Engineer: How does a small protein grip a surface where greasy side chains lie among charges and exposed backbone, all of which give up water when covered? The target is NADH-quinone oxidoreductase subunit E: MSIDSSNIIKPFVEKKGGLMPALHALQHHLGFISKDNIAELAIAFNCSQAEVIDVITFYDDFRLVPIGKNIIKICQAEACQSQNCKQLLSDLTSYFSLEMGETSDDLNVTLKEVFCLGNCAVGPSVMINDTVIGEATTEKIISHLKNDATQKL

The starting design is an 80-residue minibinder: MEREQQVFRDAIREAKSPEAKRRIQRILRSFQRVLARKYREADAVDPGDEEAHFDIEFEMVQSYMKRKRRARRILRRANN

The predicted pose of the binder on its target:
Amino acid sequence: MSIDSSNIIKPFVEKKGGLMPALHALQHHLGFISKDNIAELAIAFNCSQAEVIDVITFYDDFRLVPIGKNIIKICQAEACQSQNCKQLLSDLTSYFSLEMGETSDDLNVTLKEVFCLGNCAVGPSVMINDTVIGEATTEKIISHLKNDATQKL
Amino acid sequence: MEREQQVFRDAIREAKSPEAKRRIQRILRSFQRVLARKYREADAVDPGDEEAHFDIEFEMVQSYMKRKRRARRILRRANN
Repeated sequence: MSIDSSNIIKPFVEKKGGLMPALHALQHHLGFISKDNIAELAIAFNCSQAEVIDVITFYDDFRLVPIGKNIIKICQAEACQSQNCKQLLSDLTSYFSLEMGETSDDLNVTLKEVFCLGNCAVGPSVMINDTVIGEATTEKIISHLKNDATQKL
Repeated sequence: MEREQQVFRDAIREAKSPEAKRRIQRILRSFQRVLARKYREADAVDPGDEEAHFDIEFEMVQSYMKRKRRARRILRRANN
């Protein structure tokens, strides 16, 4: 159990209807609601994990999947919305079977829209984690992901 | 997970375009395949292993939340 999650939940335990604000706070600080967070909430609010899950599933806002190991940020600036940028977006969403803002089931990849990477004049730009790829193509992105996975093993 | 499947059926009815209806139908079928796989996994697990059963259920809920967000996005775009 993380000390960070306990500290995030604590201010809401004494409040009427505090479960919802606690869930929002957890997601704000951690990016998603984990299985361990659900167990912590059940204990803290003296309810079952099933009751916590029912609240989560009733609303659209909660995320139960962590951000992927590799975050592919795709520039959405108007200068990057040429035919090449539209084609790249289409290719990536088709290849990964993901929409923007989604994470793959194997938790390997998250596709994310960003406003500007500062490289719009060089053509389609993406950032994979902290690395910027100019003149990006699906092939360059896939090649970069394979190299990173091999080196991180 | 019948209540969760009904969310997709309701979204299909509310979608104003045939294309949106077809996309959401594909999402529901994908979710049903996940459920079928997870139910088979649950059958293979020791009935007394409560942690393993919860893990399988949690994965079904994860799949549901992901697909619900996608379906809601499709519905919003088609109807607005």

Analyst: Every structure and binding effect here is inferred by computation rather than observed. The binder meets the target mainly through its third helix. Each mutant is made from the best design so far, the template, and compared with it.

Engineer: True or false: F54I with R69I would cost the binder some binding.

Analyst: True, much of the predicted binding is lost. In helix 3, F54 rests against target K35, Q49 and I53, while R69 hydrogen-bonds to the backbone of target F62. Isoleucine offers neither a ring nor a side-chain donor, but the mutant has no reliable placement, and the blame cannot be divided.

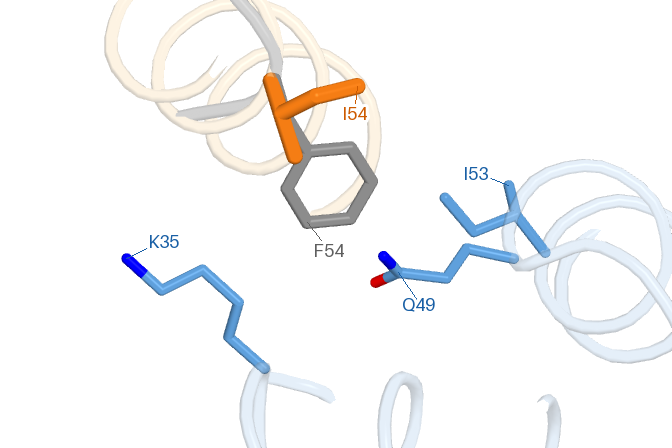
F54I is overlaid on the earlier pose beside target K35, Q49 and I53, with the old side chain gray, the new orange and the target blue. These views use one predicted model apiece and draw its polar contacts as dashes; the description keeps to bonds found in a majority of the models.

Engineer: Compared with the template, does K66I improve binding?

Analyst: No, predicted binding is on a par. This helix 3 lysine pairs with target D105, whereas isoleucine only grazes target G101 and T103. The binder shifts, and its R23 salt bridge and R69 hydrogen bond also go, apparently at little net cost.

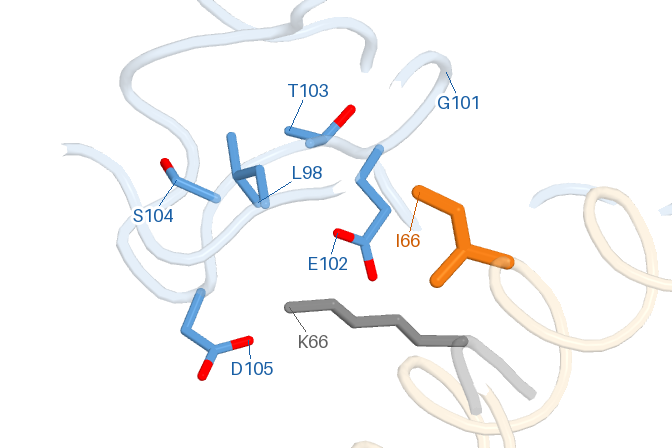
K66I is shown with target G101, T103 and D105.

Engineer: What is the binding outcome of R23F?

Analyst: No meaningful shift is predicted. Helix 2 gives up its salt bridge to target E99, and phenylalanine finds no lasting partner, so that charge pair seems dispensable.

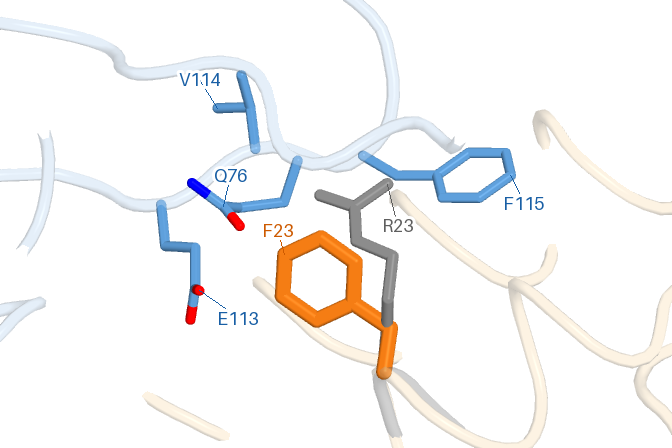
R23F appears near target Q76, E113 and F115, with the old binder overlaid on the new pose.

Engineer: Consider F58I, R72Y and I74N. Do they raise, lower or preserve binding?

Analyst: They lower it in the prediction. All lie in helix 3. F58 nestles against target K35, I38 and L64, while the smaller isoleucine only brushes the surface. Y72 loses arginine's salt bridge to target D60, and position 74 has no stable contact either way. Lost packing or lost charge pairing could be responsible.

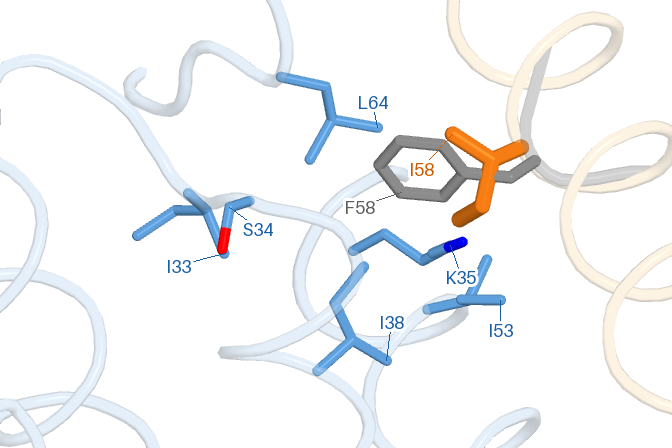
F58I is shown with target K35, I38, I53 and L64.

Engineer: Does the mutant with F54I, F58E and I74V enhance binding?

Analyst: No, it sharply reduces predicted binding, leaving no trustworthy pose. Both rings covering target I38, I53 and L64 disappear, and glutamate would probably be costly to bury among those nonpolar residues.

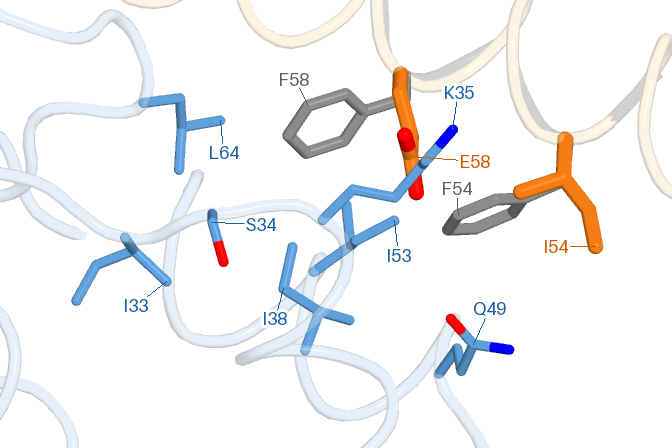
F58E and F54I are overlaid on the earlier pose by target K35, I38, I53 and L64.

Engineer: True or false: R69E would cost some binding.

Analyst: True, predicted binding falls, and the pose becomes uncertain. Binder R69 lies near target R63, so reversing its charge looks attractive. Glutamate, however, cannot donate a hydrogen bond to the target's F62 backbone, and it may be repelled by target D60.

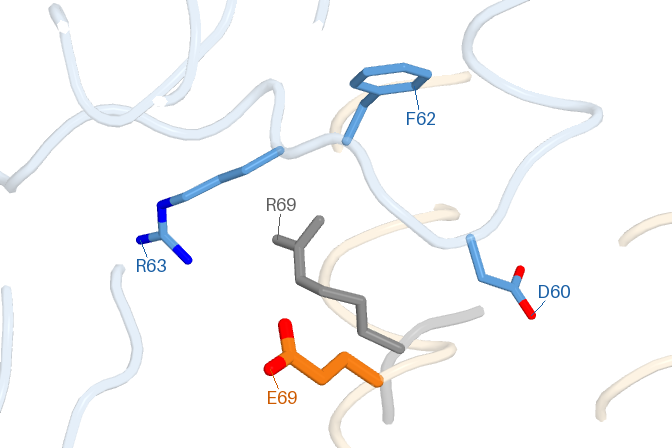
R69E is shown with target D60, F62 and R63.

Engineer: Against the template, do R23M, F58Q and M65H improve binding?

Analyst: No, modelled binding declines steeply, with no dependable pose. M65, in helix 3, lies against target I56, T57, F62 and L64. Making both it and F58 more polar plausibly weakens the hydrophobic center, though no substitution is isolated.

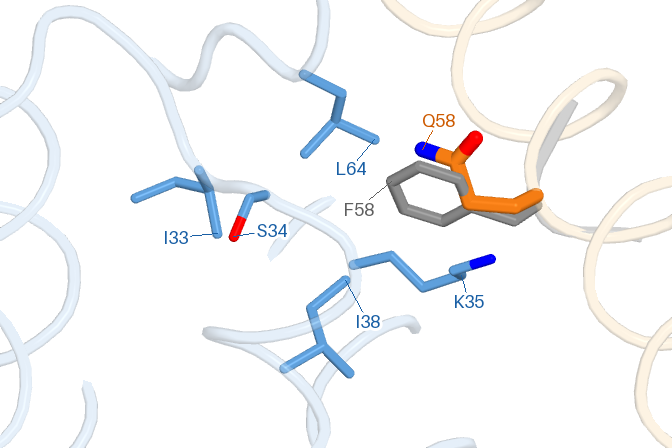
F58Q is overlaid on the earlier pose by target K35, I38 and L64.

Engineer: What is the outcome of E4Q, A15V and R72K?

Analyst: A predicted improvement, and this mutant becomes the template. Position 4 in helix 1 still skims target T57, and loop position 15 stays out of contact. K72 lies against target D60 as arginine does, though without the salt bridge in this model. These contacts do not explain the gain.

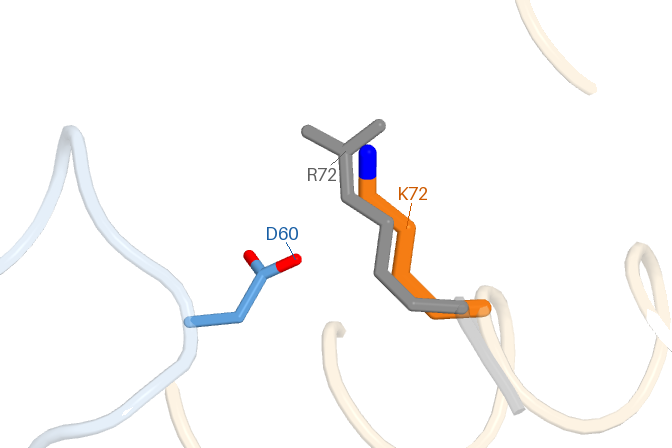
R72K is shown with target D60.

Engineer: Consider V61A. Does it raise, lower or preserve binding?

Analyst: It raises predicted binding and is carried forward. Valine in helix 3 presses on target I53 and L64, while alanine only grazes them and T57. Binder E57 now reaches target A50, suggesting that less bulk lets the helix settle more comfortably.

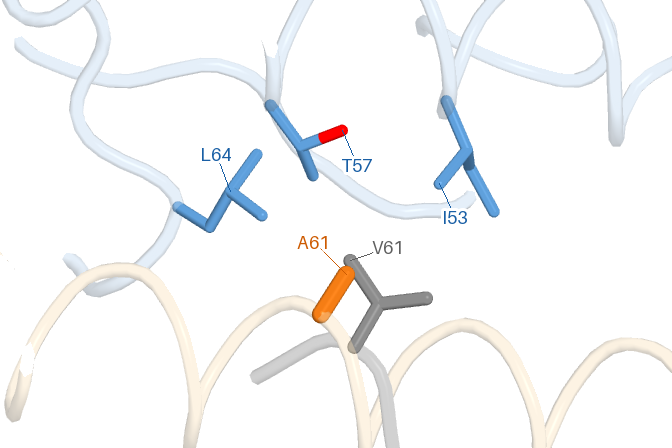
V61A is shown with target I53, T57 and L64.

Engineer: Does the mutant with K68G, R70A and K72R enhance binding?

Analyst: No, it greatly reduces computed binding. Glycine loses K68's hydrogen bonds to the backbone of target T57 and Y59 and its salt bridge to D60, and may loosen helix 3. Alanine loses R70's contacts with target S97, E99 and E102. Here both K72 and R72 pair with target D60, making the other substitutions likelier causes.

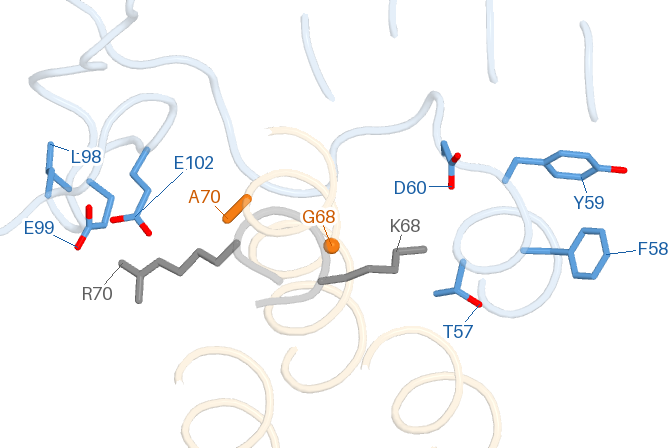
R70A and K68G are shown with target T57, Y59, D60, E99 and E102.

Engineer: True or false: F54E with M65H would cost some binding.

Analyst: True, a large loss is predicted, and no convincing pose emerges. In the template, F54 covers target K35, I38, Q49 and I53, and M65 meets target T57 and L64. Charged or polar replacements probably suit these largely nonpolar contacts poorly.

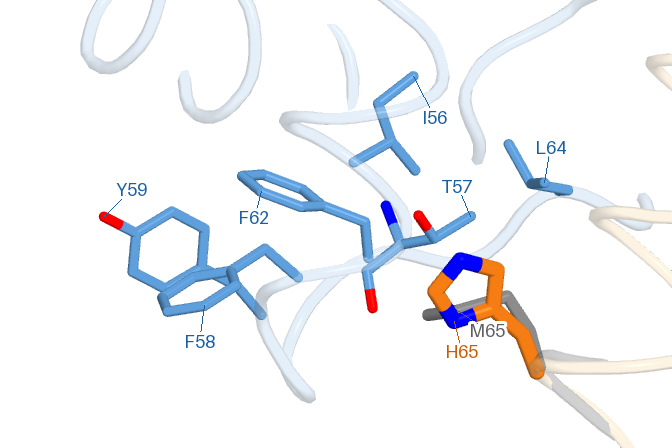
M65H is overlaid on the earlier pose by target I56, T57, F62 and L64.

Engineer: Compared with the template, does Q25R with A71M improve binding?

Analyst: No, expected binding is about level. Neither position 25 in helix 2 nor position 71 in helix 3 holds a contact with the target, before or after.

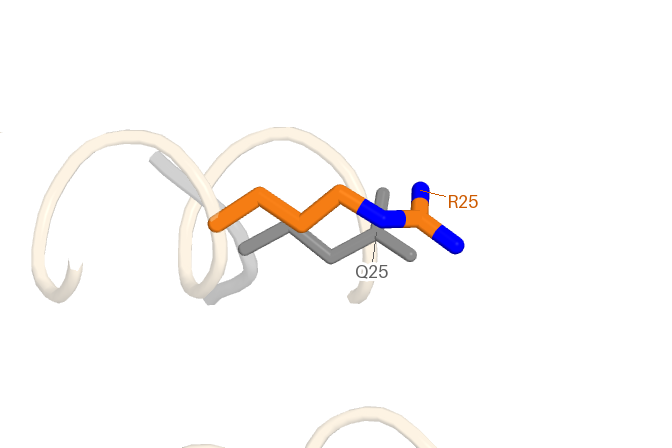
Q25R is shown with no target residue close enough to draw.

Engineer: What is the outcome of D46P?

Analyst: No meaningful shift in predicted binding. Neither side chain engages the target, and this binder loop apparently tolerates proline's restricted backbone.

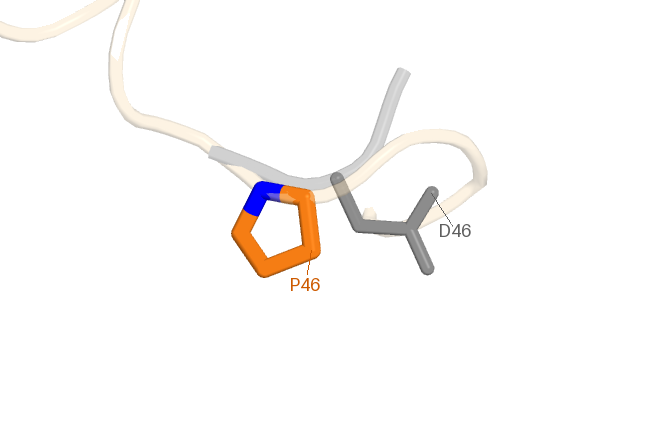
D46P is shown with no target residue within drawing range.

Engineer: Consider F58Y with Q62N. Do they raise, lower or preserve binding?

Analyst: They lower predicted binding severely. Q62 in helix 3 hydrogen-bonds to the backbone of target L64 and leans on L64 and V65, while the shorter asparagine keeps only the L64 packing. Y58 retains most of the ring's contacts and bonds to that backbone itself. Asparagine's short reach or the cost of burying a hydroxyl may explain the loss.

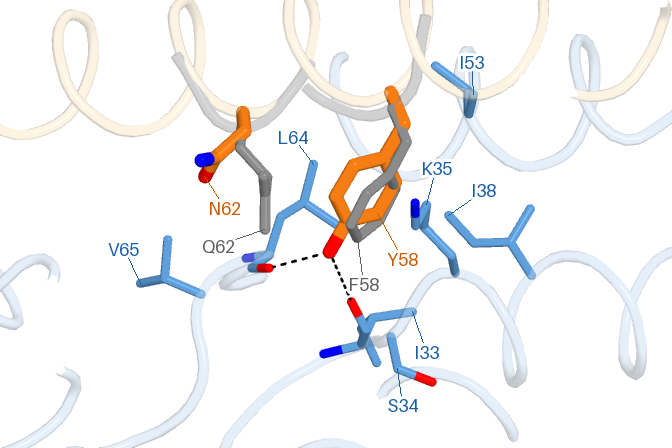
F58Y and Q62N are shown with target K35, I38, L64 and V65.

Engineer: Does the mutant with S63D and K66P enhance binding?

Analyst: Yes, it enhances predicted binding and becomes the template. D63, like the serine, has no lasting target contact. P66 trades lysine's contacts with target E102 and D105 for packing against D106. Binder M65 and R69 now meet target D60, with R69 bonding to its backbone. Proline usually disturbs a helix, so a local adjustment might help here, but neither substitution appears alone.

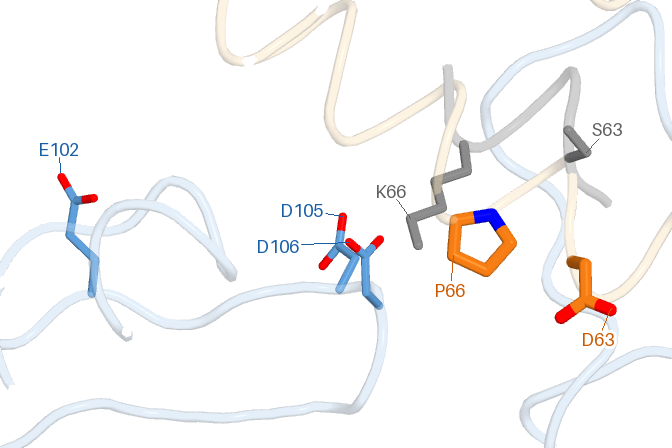
K66P and S63D are shown with target E102, D105 and D106.

Engineer: True or false: E57I, R69K and I74Q would cost some binding.

Analyst: True, modelled binding drops heavily, and the pose moves. I57 in helix 3 removes a like charge near target D54 and keeps touching I53, but loses A50. K69 keeps the bond to target F62's backbone but loses the D60 contacts, perhaps because lysine lacks arginine's broad, forked tip. Position 74 remains uninvolved in contacts.

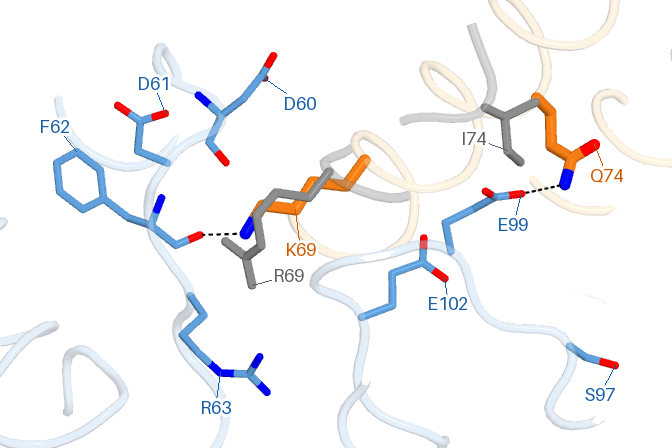
R69K and I74Q are shown with target D60, F62, R63 and E99.

Engineer: Against the template, does L28F with A61Y improve binding?

Analyst: No, predicted binding declines. Position 28 in helix 2 stays off the interface. Y61 reaches target I53 and T57, but the binder shifts, parting its F54, F58 and Y64 from target I38, S34 and T57 respectively. Together with V61A, this suggests that bulk at 61 props the helix away.

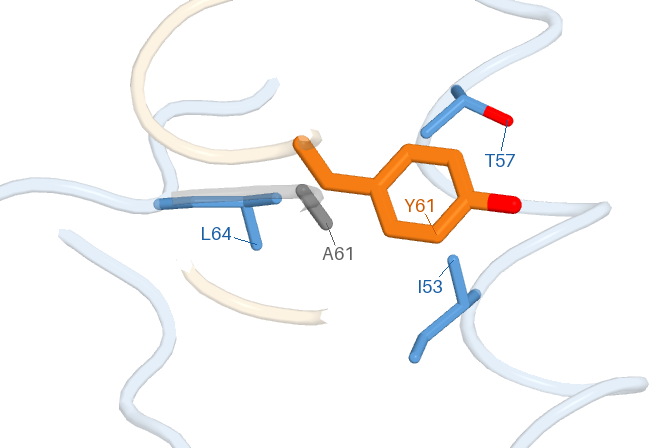
A61Y is shown with target I53, T57 and L64.

Engineer: What is the outcome of Y64R with M65R?

Analyst: A large predicted reduction, with no credible placement. Y64 in helix 3 rests on target T57, and M65 fits against target I56, T57, D60 and F62. Arginines would probably bury charge there and crowd an already positive stretch of the binder.

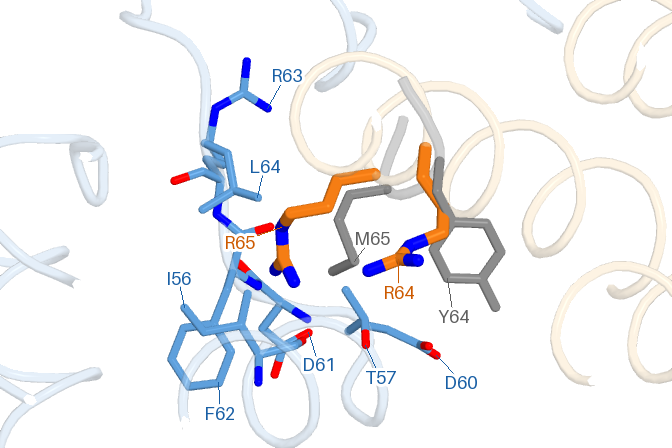
M65R and Y64R are overlaid on the earlier pose by target I56, T57, D60 and F62.

Engineer: Consider M65S, R70K and K72R. Do they raise, lower or preserve binding?

Analyst: They lower computed binding greatly. Serine only brushes target T57 and L64, and binder K68 and R69 lose packing against target D60. Position 70 gives up only faint contacts, and R72 keeps the salt bridge. The missing methionine is the likeliest cause, though it is not isolated.

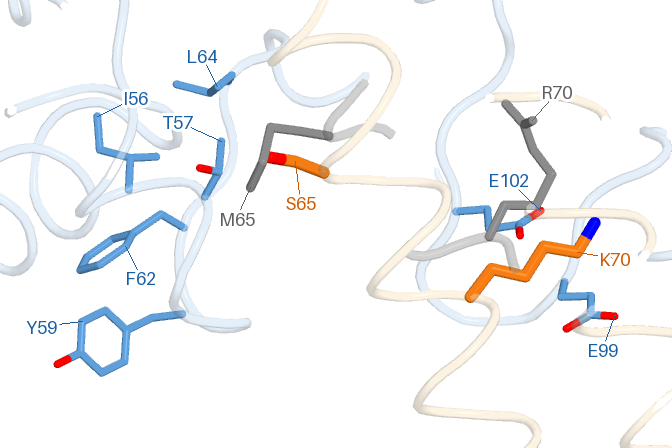
M65S and R70K are shown with target I56, T57, F62, L64 and E102.

Engineer: Which design is best overall?

Analyst: The one carrying E4Q, A15V, V61A, S63D, K66P and R72K. It is predicted to bind far better than the start, with a confidently modelled interface: MERQQQVFRDAIREVKSPEAKRRIQRILRSFQRVLARKYREADAVDPGDEEAHFDIEFEMAQDYMPRKRRAKRILRRANN

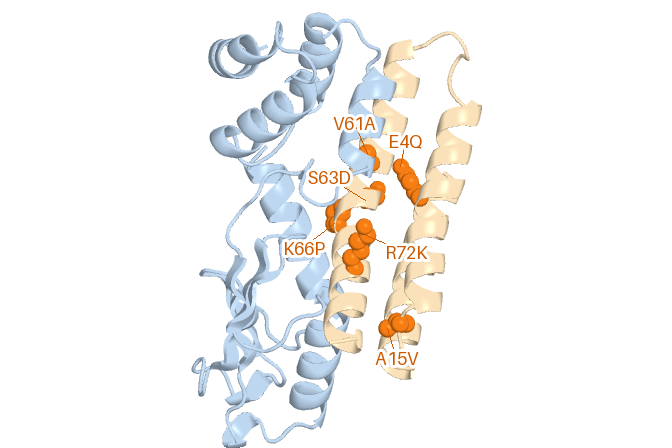
The final complex shows the target in pale blue and the binder in pale orange, with side chains that differ from the start as orange spheres.

Engineer: What does this target want from a binder?

Analyst: The predictions favor a helix with a nonpolar face followed by positive side chains. Binder F54 and F58 lay rings over the patch around target K35, I38, I53 and L64, Y64 covers target T57, and M65 supplies a long, flexible nonpolar chain near target I56 and F62. Between them, position 61 does best small, and alanine there is the only gain traced to a single substitution.

On the polar side, they favor binder Q62 reaching the backbone of target L64, with K68, R69 and K72 gathered around target D60 through salt bridges and backbone hydrogen bonds. Binder D63 and P66 are favored as a pair, while the original salt bridges from positions 23 and 66 appear optional.

They disfavor bulk at binder position 61, an acid at 69, smaller or more polar residues at 54, 58 and 65, and shorter donors at 62 and 69 or none at 68. Most of those warnings rest on combined substitutions, so each position's share remains uncertain.